# Side-chain substitutions in an antibody Fv designed against a Halobacteriales protein

The target was an antibiotic biosynthesis monooxygenase family protein from Halobacteriales, and the binder was an antibody Fv.

Target sequence: MIVVANRFDVDDEHSAAFVEQFKETSDHLTEHEGFRGFKVLTPEKADTHVSLTFWRSRDDFDAWVNSEDFAEAHEGDSLSDMMNAHPELEIHEVAFERESTEVIPTAE

Starting heavy-chain and light-chain variable domains: VH: EVQLVESGGGLVQPGGSLRLSCAASGFTISDYPIHWVRQAPGKGLEWVASIRIRRGSTYYADSVKGRFTISADTSKNTAYLQMNSLRAEDTAVYYCARESTSPMFIFYTDYWGQGTLVTVSS VL: DIQMTQSPSSLSASVGDRVTITCRASQSVYSNLAWYQQKPGKAPKLLIYSASLRLSGVPSRFSGSRSGTDFTLTISSLQPEDFATYYCQQEKSFPFTFGQGTKVEIK

Predicted starting complex, target first:
Amino acid sequence: MIVVANRFDVDDEHSAAFVEQFKETSDHLTEHEGFRGFKVLTPEKADTHVSLTFWRSRDDFDAWVNSEDFAEAHEGDSLSDMMNAHPELEIHEVAFERESTEVIPTAE
Amino acid sequence: EVQLVESGGGLVQPGGSLRLSCAASGFTISDYPIHWVRQAPGKGLEWVASIRIRRGSTYYADSVKGRFTISADTSKNTAYLQMNSLRAEDTAVYYCARESTSPMFIFYTDYWGQGTLVTVSS
Amino acid sequence: DIQMTQSPSSLSASVGDRVTITCRASQSVYSNLAWYQQKPGKAPKLLIYSASLRLSGVPSRFSGSRSGTDFTLTISSLQPEDFATYYCQQEKSFPFTFGQGTKVEIK
Repeated sequence: MIVVANRFDVDDEHSAAFVEQFKETSDHLTEHEGFRGFKVLTPEKADTHVSLTFWRSRDDFDAWVNSEDFAEAHEGDSLSDMMNAHPELEIHEVAFERESTEVIPTAE
Repeated sequence: EVQLVESGGGLVQPGGSLRLSCAASGFTISDYPIHWVRQAPGKGLEWVASIRIRRGSTYYADSVKGRFTISADTSKNTAYLQMNSLRAEDTAVYYCARESTSPMFIFYTDYWGQGTLVTVSS
Repeated sequence: DIQMTQSPSSLSASVGDRVTITCRASQSVYSNLAWYQQKPGKAPKLLIYSASLRLSGVPSRFSGSRSGTDFTLTISSLQPEDFATYYCQQEKSFPFTFGQGTKVEIK
């Protein structure tokens, strides 16, 4: 599993539009082989907005990057107007993961 | 189809001025950052200036600050590079280029014009 | 300003060879690095963006990688059409500086 993190310098006034743009562009991700999840983060105690995209493997991510959905769906409207600088992209391999041991009560 | 066409190059004496044009077709120029990159004969690439048209931001290389001005006319779908106080070292082919956004909102510069030659000579 | 030191300045190679070109940034640029190919009399063509992402339509023999401030363009099996000059460019902060270029010539 890999995590693709992208960090954005977005002014507060553009935050809502920025989040909305991700909703429009991310719908097709759910159909791609190896897609595992997507989160958009707004800063609570931080300087940046962050997108986190979860993939089964780097090959699955690369296949999406080379897909028709990637090439055609995202031509046009510029996010540069919402951002102060080019975003910072990181690709990480998950070395270790823990899950909650919390038990969810069963309703009657 | 996306195209960029530069024009306005030519021969000019030191201290003179030229205005380069970058005509865009197949896209609305104000939606994309536009870059000017130059290449002196037999030399490498040098970034010169950038504009984010809707944001109204301009950026310049130190070698051209105060002498060059990047601008755009959205009604003509065209960007400009006004070059004043030209020097011999400004002799180069000047390219304009469009910065695109990929999914994951990563920026990259994939569309380039053919270039226009500026020669600054006595 | 961020300096991009590209090496080698030129190299000679045969069709089928594995070719490696490096760029070193004088300070961190994260993954904001692009690789361009340029043939004489032509505009540069983008190959790799964000250090390792291949532009659609670029042959899979081209790959990019990053280790800290060191960036590598690799051509796994050189083809006749790959003889060109290659440039890296950092796009983290203005000025968006280029490396000085690497000319790949036929042996």

Residues are numbered sequentially along each chain, without a standard antibody scheme. All structures and outcomes here were computed, and none was checked by experiment.

The site combined helices, strands and a loop around target His86. In the starting model, the third complementarity-determining region of the heavy chain (CDR-H3) lay against hydrophobic target residues, including Phe22, Trp64, Phe70 and Leu79. CDR-H2 hydrogen-bonded to target Met83 and Asn84, the light chain ran along target Pro87 to Leu89, and both chains met His86. Each variant was built on the running best and compared with it.

## Heavy-chain p.Phe105Ile

Replacing Phe105 of CDR-H3 with isoleucine was predicted to be neutral, and the starting design remained the running best. The aromatic ring had rested against target Phe8, Gln21, Phe22 and Leu79. Isoleucine gave up Gln21 but reached Phe18 and Met83, and its backbone hydrogen-bonded to Asn6. This hydrophobic pocket apparently did not require a ring.

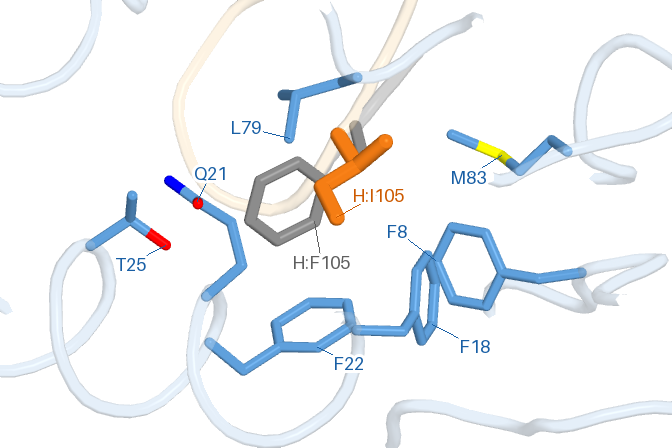
Heavy-chain p.Phe105Ile near target Phe8, Phe22 and Leu79, with the old side chain gray, the new one orange and target residues blue. Here and below, any dashes link polar atoms that lie close in one sampled model; only those that persist from model to model count as bonds in the text.

## Heavy-chain p.Arg52Gln/p.Glu99Tyr and light-chain p.Tyr49Met

These substitutions, in CDR-H2, CDR-H3 and the light-chain framework, came out far behind in the prediction and were discarded. Heavy-chain Arg52 had hydrogen-bonded to the backbone of target Met83, and Glu99 to target His86, while light-chain Tyr49 only grazed the target. Losing those polar bonds may have been costly, but the variant could not be placed reliably enough to show its contacts.

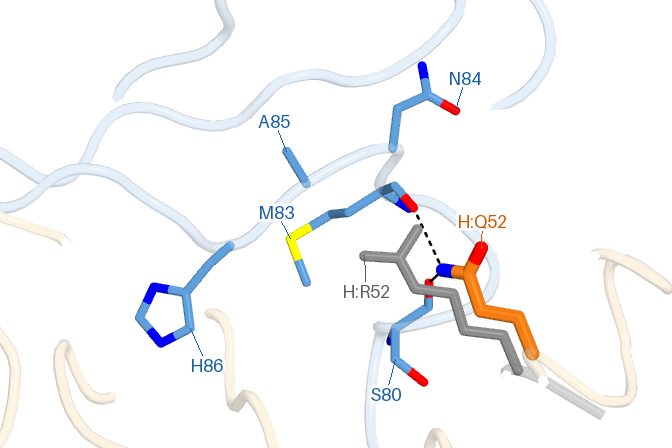
Heavy-chain p.Arg52Gln near target Met83, Asn84 and His86.

## Heavy-chain p.Thr101Leu

Leucine in place of CDR-H3 Thr101 was predicted to be beneficial, and this variant became the running best. Threonine had scarcely reached target His74 and Leu79, whereas leucine packed against Leu79 and Met83. A longer, nonpolar side chain probably filled space beside these hydrophobic residues. Heavy-chain Arg52 also gained a hydrogen bond to the backbone of target Ser80.

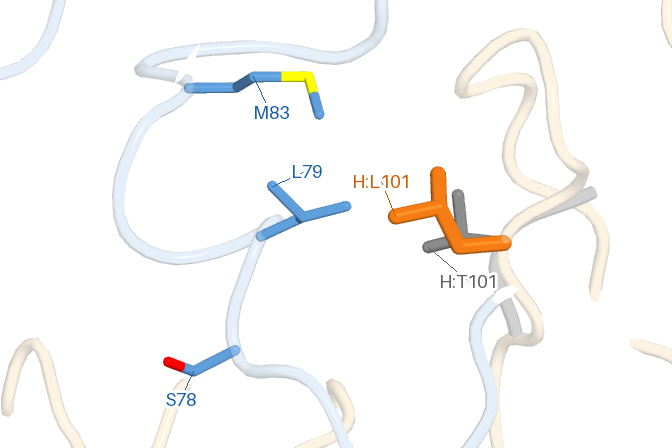
Heavy-chain p.Thr101Leu beside target Ser78, Leu79 and Met83.

## Heavy-chain p.Met104Tyr and light-chain p.Tyr30Lys/p.Asn32Trp

One substitution in CDR-H3 and two in CDR-L1 were together predicted to be strongly deleterious, and none was kept. Heavy-chain Met104 had nestled among target Phe22, Phe38 and Trp64. Light-chain Tyr30 had lain against target Glu88, and Asn32 had hydrogen-bonded to the Pro87 backbone. Rigid rings may have fitted poorly in place of methionine and asparagine, but no trustworthy pose emerged to test that idea.

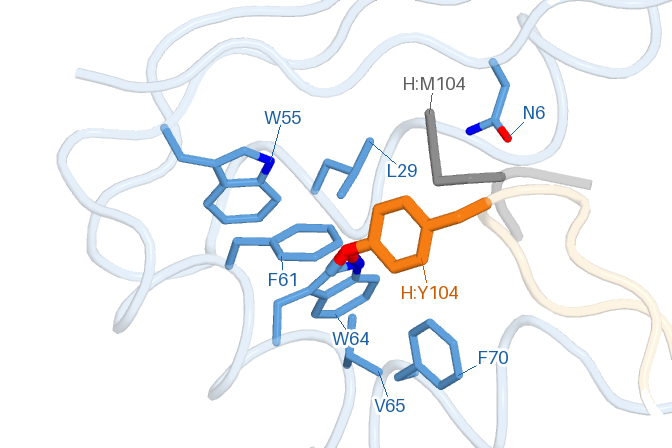
Heavy-chain p.Met104Tyr near target Leu29, Phe61, Trp64 and Phe70.

## Light-chain p.Phe96Leu

Changing Phe96 of CDR-L3 to leucine put the variant behind in the prediction, so phenylalanine stayed. Its ring had packed against target His86, while leucine made no persistent contact with the target. Hydrophobicity alone seemed insufficient here: the reach and flat face of phenylalanine probably suited the histidine ring.

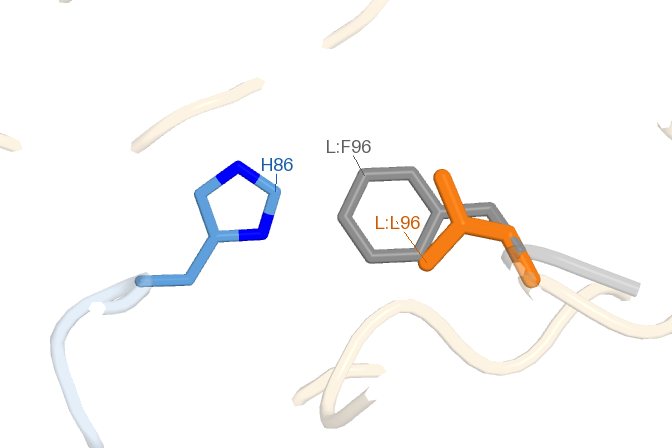
Light-chain p.Phe96Leu beside target His86.

## Heavy-chain p.Arg55Lys

Lysine at CDR-H2 position 55 was predicted to be neutral and was not adopted. Arginine had hydrogen-bonded to target Asn84 and to the backbones of Asp81 and Met83. Lysine kept only the Met83 bond but still lay against Asp81. A long, positively charged side chain seemed adequate without the full bonding pattern of arginine.

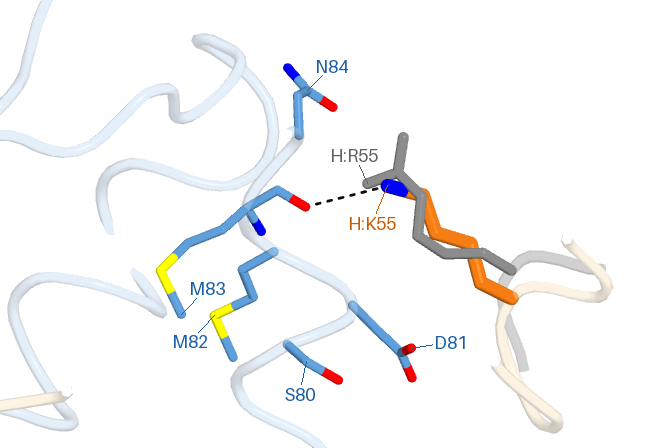
Heavy-chain p.Arg55Lys near target Asp81, Met83 and Asn84.

## Heavy-chain p.Arg54Tyr/p.Phe107Val and light-chain p.Ser50Gly

With these substitutions in CDR-H2, CDR-H3 and CDR-L2, the variant fell far behind in the prediction and was dropped. Heavy-chain Tyr54 packed against target Asp81 as arginine had, and light-chain position 50 remained marginal. Heavy-chain Val107 held target His86 and Pro87 but lost Ser80 and Met83, while heavy-chain Met104 shifted away from target Phe38. The loss could not be assigned to any one substitution.

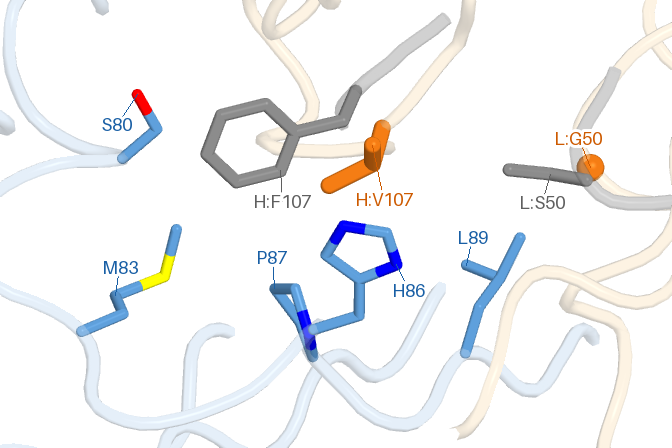
Heavy-chain p.Phe107Val and light-chain p.Ser50Gly near target Met83, His86, Pro87 and Leu89.

## Heavy-chain p.Ser102Arg and light-chain p.Asn32Asp/p.Ser56Gly

The prediction rated this combination of CDR-H3, CDR-L1 and CDR-L2 substitutions as deleterious, leaving the running best unchanged. Heavy-chain Arg102 still rested on target Phe70, and light-chain position 56 still only brushed target Asn66. Light-chain Asp32, however, lost the hydrogen bond to the target Pro87 backbone and put a negative charge near Glu88. Repulsion was a plausible cause, although this substitution was not tested alone.

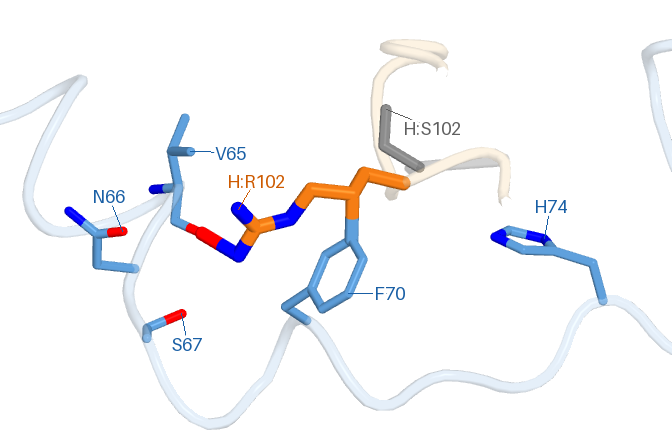
Heavy-chain p.Ser102Arg near target Asn66, Phe70 and His74.

## Heavy-chain p.Pro103Ser and light-chain p.Phe96Lys

Serine in CDR-H3 paired with lysine in CDR-L3 came out behind in the prediction and was set aside. Heavy-chain Pro103 had packed against target Phe70 and Ala73, with a backbone hydrogen bond to Thr25. Serine instead bonded to the backbones of Asp69 and Phe70. Light-chain Lys96 hardly reached target His86, so the ring contact there was again lost.

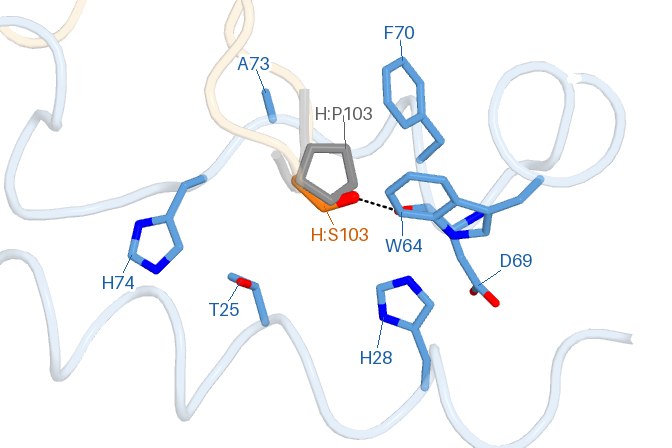
Heavy-chain p.Pro103Ser near target Thr25, Asp69, Phe70 and Ala73.

## Heavy-chain p.Pro103Ser

On its own, the serine substitution was predicted to be neutral and was not retained. Ser103 preserved the backbone hydrogen bond to target Thr25 and the packing on Phe70. It also bonded backbone to backbone with Phe70, using an amide hydrogen that proline lacks. This result pointed to light-chain p.Phe96Lys as the likely liability in the preceding variant.

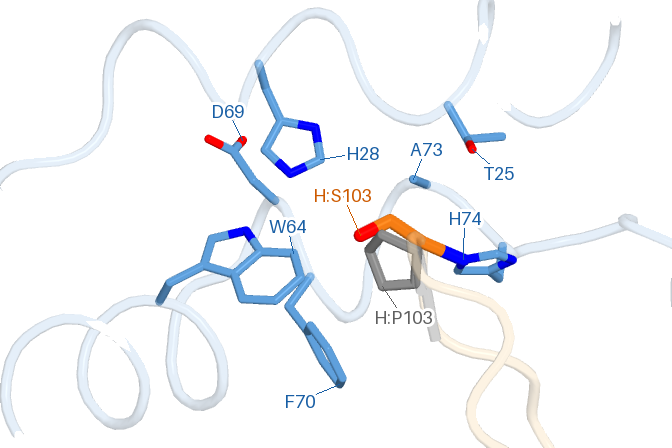
Heavy-chain p.Pro103Ser with target Thr25, His28, Phe70 and Ala73.

## Heavy-chain p.Phe107Ile

Isoleucine at CDR-H3 position 107 came out level in the prediction, and the running best stood. Like valine earlier, it kept target His86 and Pro87 while losing Ser80 and Met83. Those outer contacts therefore seemed dispensable, and their loss was unlikely by itself to explain the large setback of the valine-containing variant.

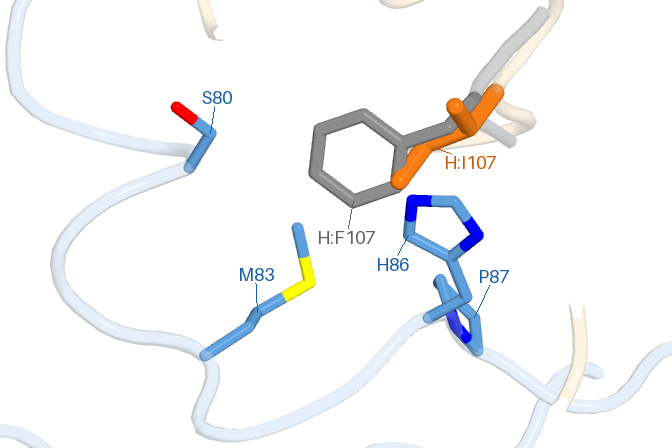
Heavy-chain p.Phe107Ile near target Ser80, Met83, His86 and Pro87.

## Heavy-chain p.Tyr32His and light-chain p.Tyr30Gly

Replacing these tyrosines in CDR-H1 and CDR-L1 brought the variant out ahead in the prediction, and it became the running best. Heavy-chain position 32 only skimmed the loop around target His74 before and after, and light-chain Gly30 gave up packing on target Glu88. These contacts did not explain the gain. The interface may have settled differently, since heavy-chain Ser102 gained a backbone hydrogen bond to target His74 and heavy-chain Ile106 reached target Phe70.

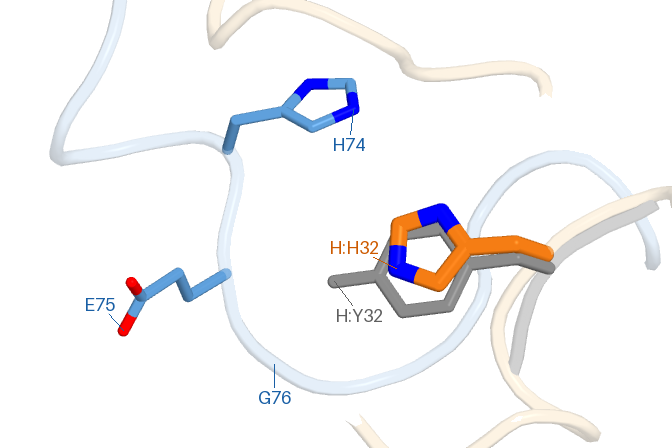
Heavy-chain p.Tyr32His beside target His74, Glu75 and Gly76.

## Heavy-chain p.Asp31Asn/p.Pro103Ser/p.Phe105Gly

This set of CDR-H1 and CDR-H3 substitutions was predicted to be beneficial, and all three passed into the new running best. Asn31 lost the contacts that aspartate had made with target Asp77 and Ser78, and Ser103 only lightly touched Thr25 and Phe70. Gly105 kept the backbone hydrogen bond to target Asn6 but vacated the pocket around Phe8 and Phe22.

The contacts did not account for the improvement. Removing a negative charge near target Asp77, or giving CDR-H3 more freedom, may have helped, but no single substitution could be credited.

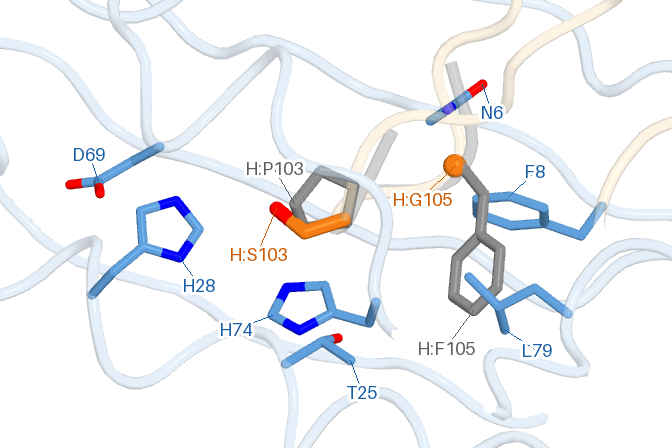
Heavy-chain p.Pro103Ser/p.Phe105Gly near target Asn6, Phe8, Thr25 and Leu79.

## Heavy-chain p.Arg55Tyr/p.Glu99Met/p.Phe107Trp

These CDR-H2 and CDR-H3 substitutions were predicted to be strongly deleterious and were rejected. Arg55 had bonded to target Asp81, Met83 and Asn84, Glu99 had bonded to His86, and Phe107 had packed against His86 and Pro87. Removing both charges while enlarging the ring may have disrupted the hold on this loop, although the modelled pose was too uncertain to interpret.

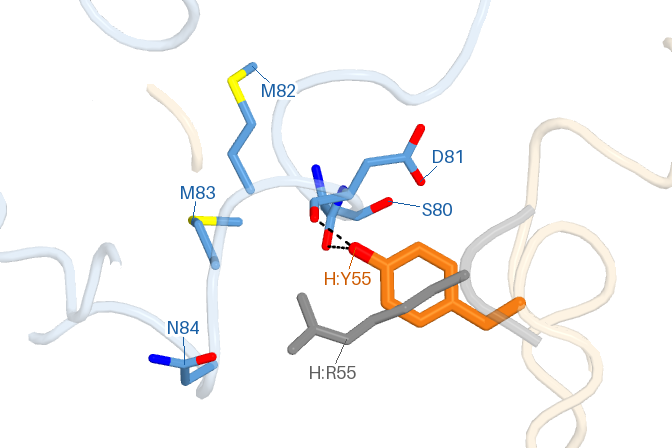
Heavy-chain p.Arg55Tyr near target Asp81, Met83 and Asn84.

## Heavy-chain p.Arg54Phe/p.Leu101Tyr

Aromatic residues at these CDR-H2 and CDR-H3 positions were together predicted to be neutral, and neither was carried forward. Phe54 lay against target Asp81 as arginine had, suggesting that a charge was not essential there. Tyr101 kept the packing on target Leu79, Ser80 and Met83 and extended it to Pro87. This patch seemed to accept a ring without rewarding the extra bulk.

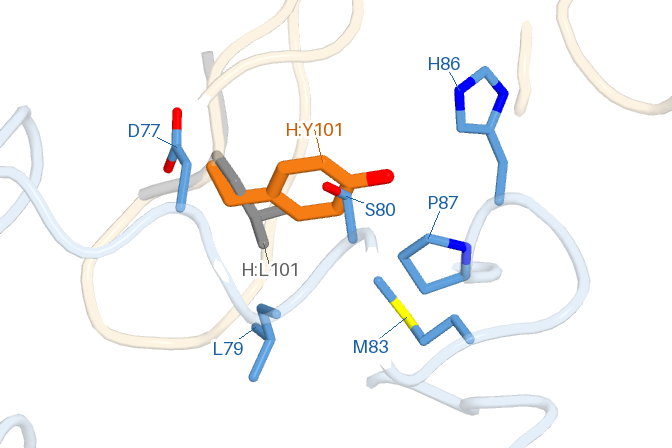
Heavy-chain p.Leu101Tyr near target Leu79, Ser80, Met83 and Pro87.

## Heavy-chain p.Arg52Lys/p.Arg54Asn/p.Glu99Lys

Two substitutions in CDR-H2 and a charge reversal in CDR-H3 left the variant far behind in the prediction, and it was abandoned. Lys52 kept the hydrogen bond to the target Met83 backbone but lost that to Ser80, while Asn54 bonded to Asp81. Lys99 lost target His86, and heavy-chain Met104 lost its backbone bond to target Asn6. Every variant lacking Glu99 had fared very poorly, suggesting that its bond to His86 mattered, though it was never changed alone.

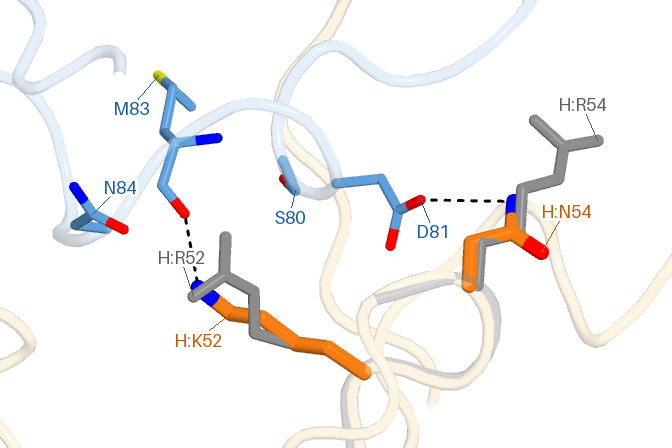
Heavy-chain p.Arg52Lys/p.Arg54Asn near target Ser80, Asp81 and Met83, with the old binder superimposed on the new pose.

## Heavy-chain p.Arg55Lys/p.Ser103Pro

Lysine in CDR-H2 with proline restored in CDR-H3 made no appreciable difference in the prediction, so the running best was retained. Lys55 again kept only the hydrogen bond to the target Met83 backbone, and Pro103 packed against target Thr25 and Ala73. The outcome agreed with the earlier single substitutions at both positions.

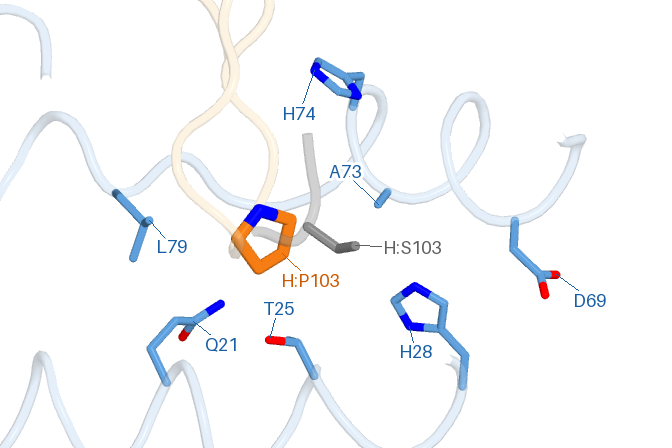
Heavy-chain p.Ser103Pro near target Thr25, His28 and Ala73.

## Heavy-chain p.Ser102Gly

Glycine at CDR-H3 position 102 was predicted to be neutral and was not kept. It exchanged the packing of serine on target Phe70 for a hydrogen bond between its own backbone and that of target Leu79. Heavy-chain Ser103 gained a similar bond to target Ala73, while Met104 lost its bond to target Asn6. These gains and losses may have cancelled.

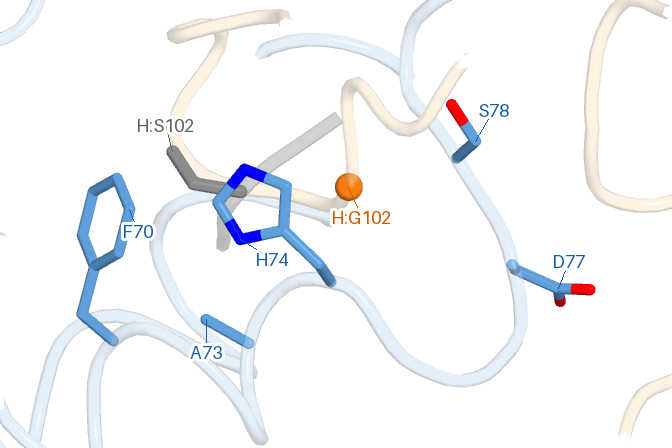
Heavy-chain p.Ser102Gly near target Phe70, Ala73 and His74.

## The final design

The overall best carried heavy-chain p.Asp31Asn/p.Tyr32His/p.Thr101Leu/p.Pro103Ser/p.Phe105Gly and light-chain p.Tyr30Gly. It came out far ahead of the starting design in the prediction, with a confidently modelled interface.

Final sequences: VH: EVQLVESGGGLVQPGGSLRLSCAASGFTISNHPIHWVRQAPGKGLEWVASIRIRRGSTYYADSVKGRFTISADTSKNTAYLQMNSLRAEDTAVYYCARESLSSMGIFYTDYWGQGTLVTVSS VL: DIQMTQSPSSLSASVGDRVTITCRASQSVGSNLAWYQQKPGKAPKLLIYSASLRLSGVPSRFSGSRSGTDFTLTISSLQPEDFATYYCQQEKSFPFTFGQGTKVEIK

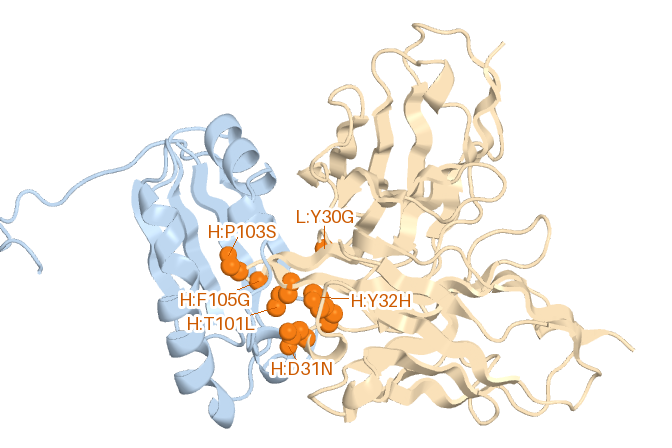
The final complex, with the target pale blue, the binder pale orange and side chains that differ from the start as orange spheres.

## What the target wants from a binder

The predictions favored a close hold on target His86, with an aromatic ring at light-chain position 96, glutamate at heavy-chain 99 and phenylalanine or isoleucine at heavy-chain 107. Beside it, heavy-chain Arg52 and arginine or lysine at 55 supplied hydrogen bonds to the target backbone around Met83. Light-chain Ser31 and Asn32 bonded to the backbones of target Leu89 and Pro87, and light-chain Lys92 formed a salt bridge with target Glu88.

On the hydrophobic surface, the predictions favored a sizeable side chain such as leucine at heavy-chain 101, against target Leu79 and Met83. Heavy-chain Met104 sat among target Phe22, Leu29, Phe38 and Trp64, and heavy-chain Ile106 covered target Phe61, Phe70 and Leu89. Large side chains were not needed everywhere: glycine served at heavy-chain 105, where the backbone bonded to target Asn6, and at light-chain 30.

The clearest change to avoid was loss of the ring at light-chain 96. On evidence from combined substitutions only, the predictions also disfavored replacing heavy-chain Arg52 or Glu99, putting tyrosine at heavy-chain 104, and placing bulk or a negative charge at light-chain 32, next to target Glu88.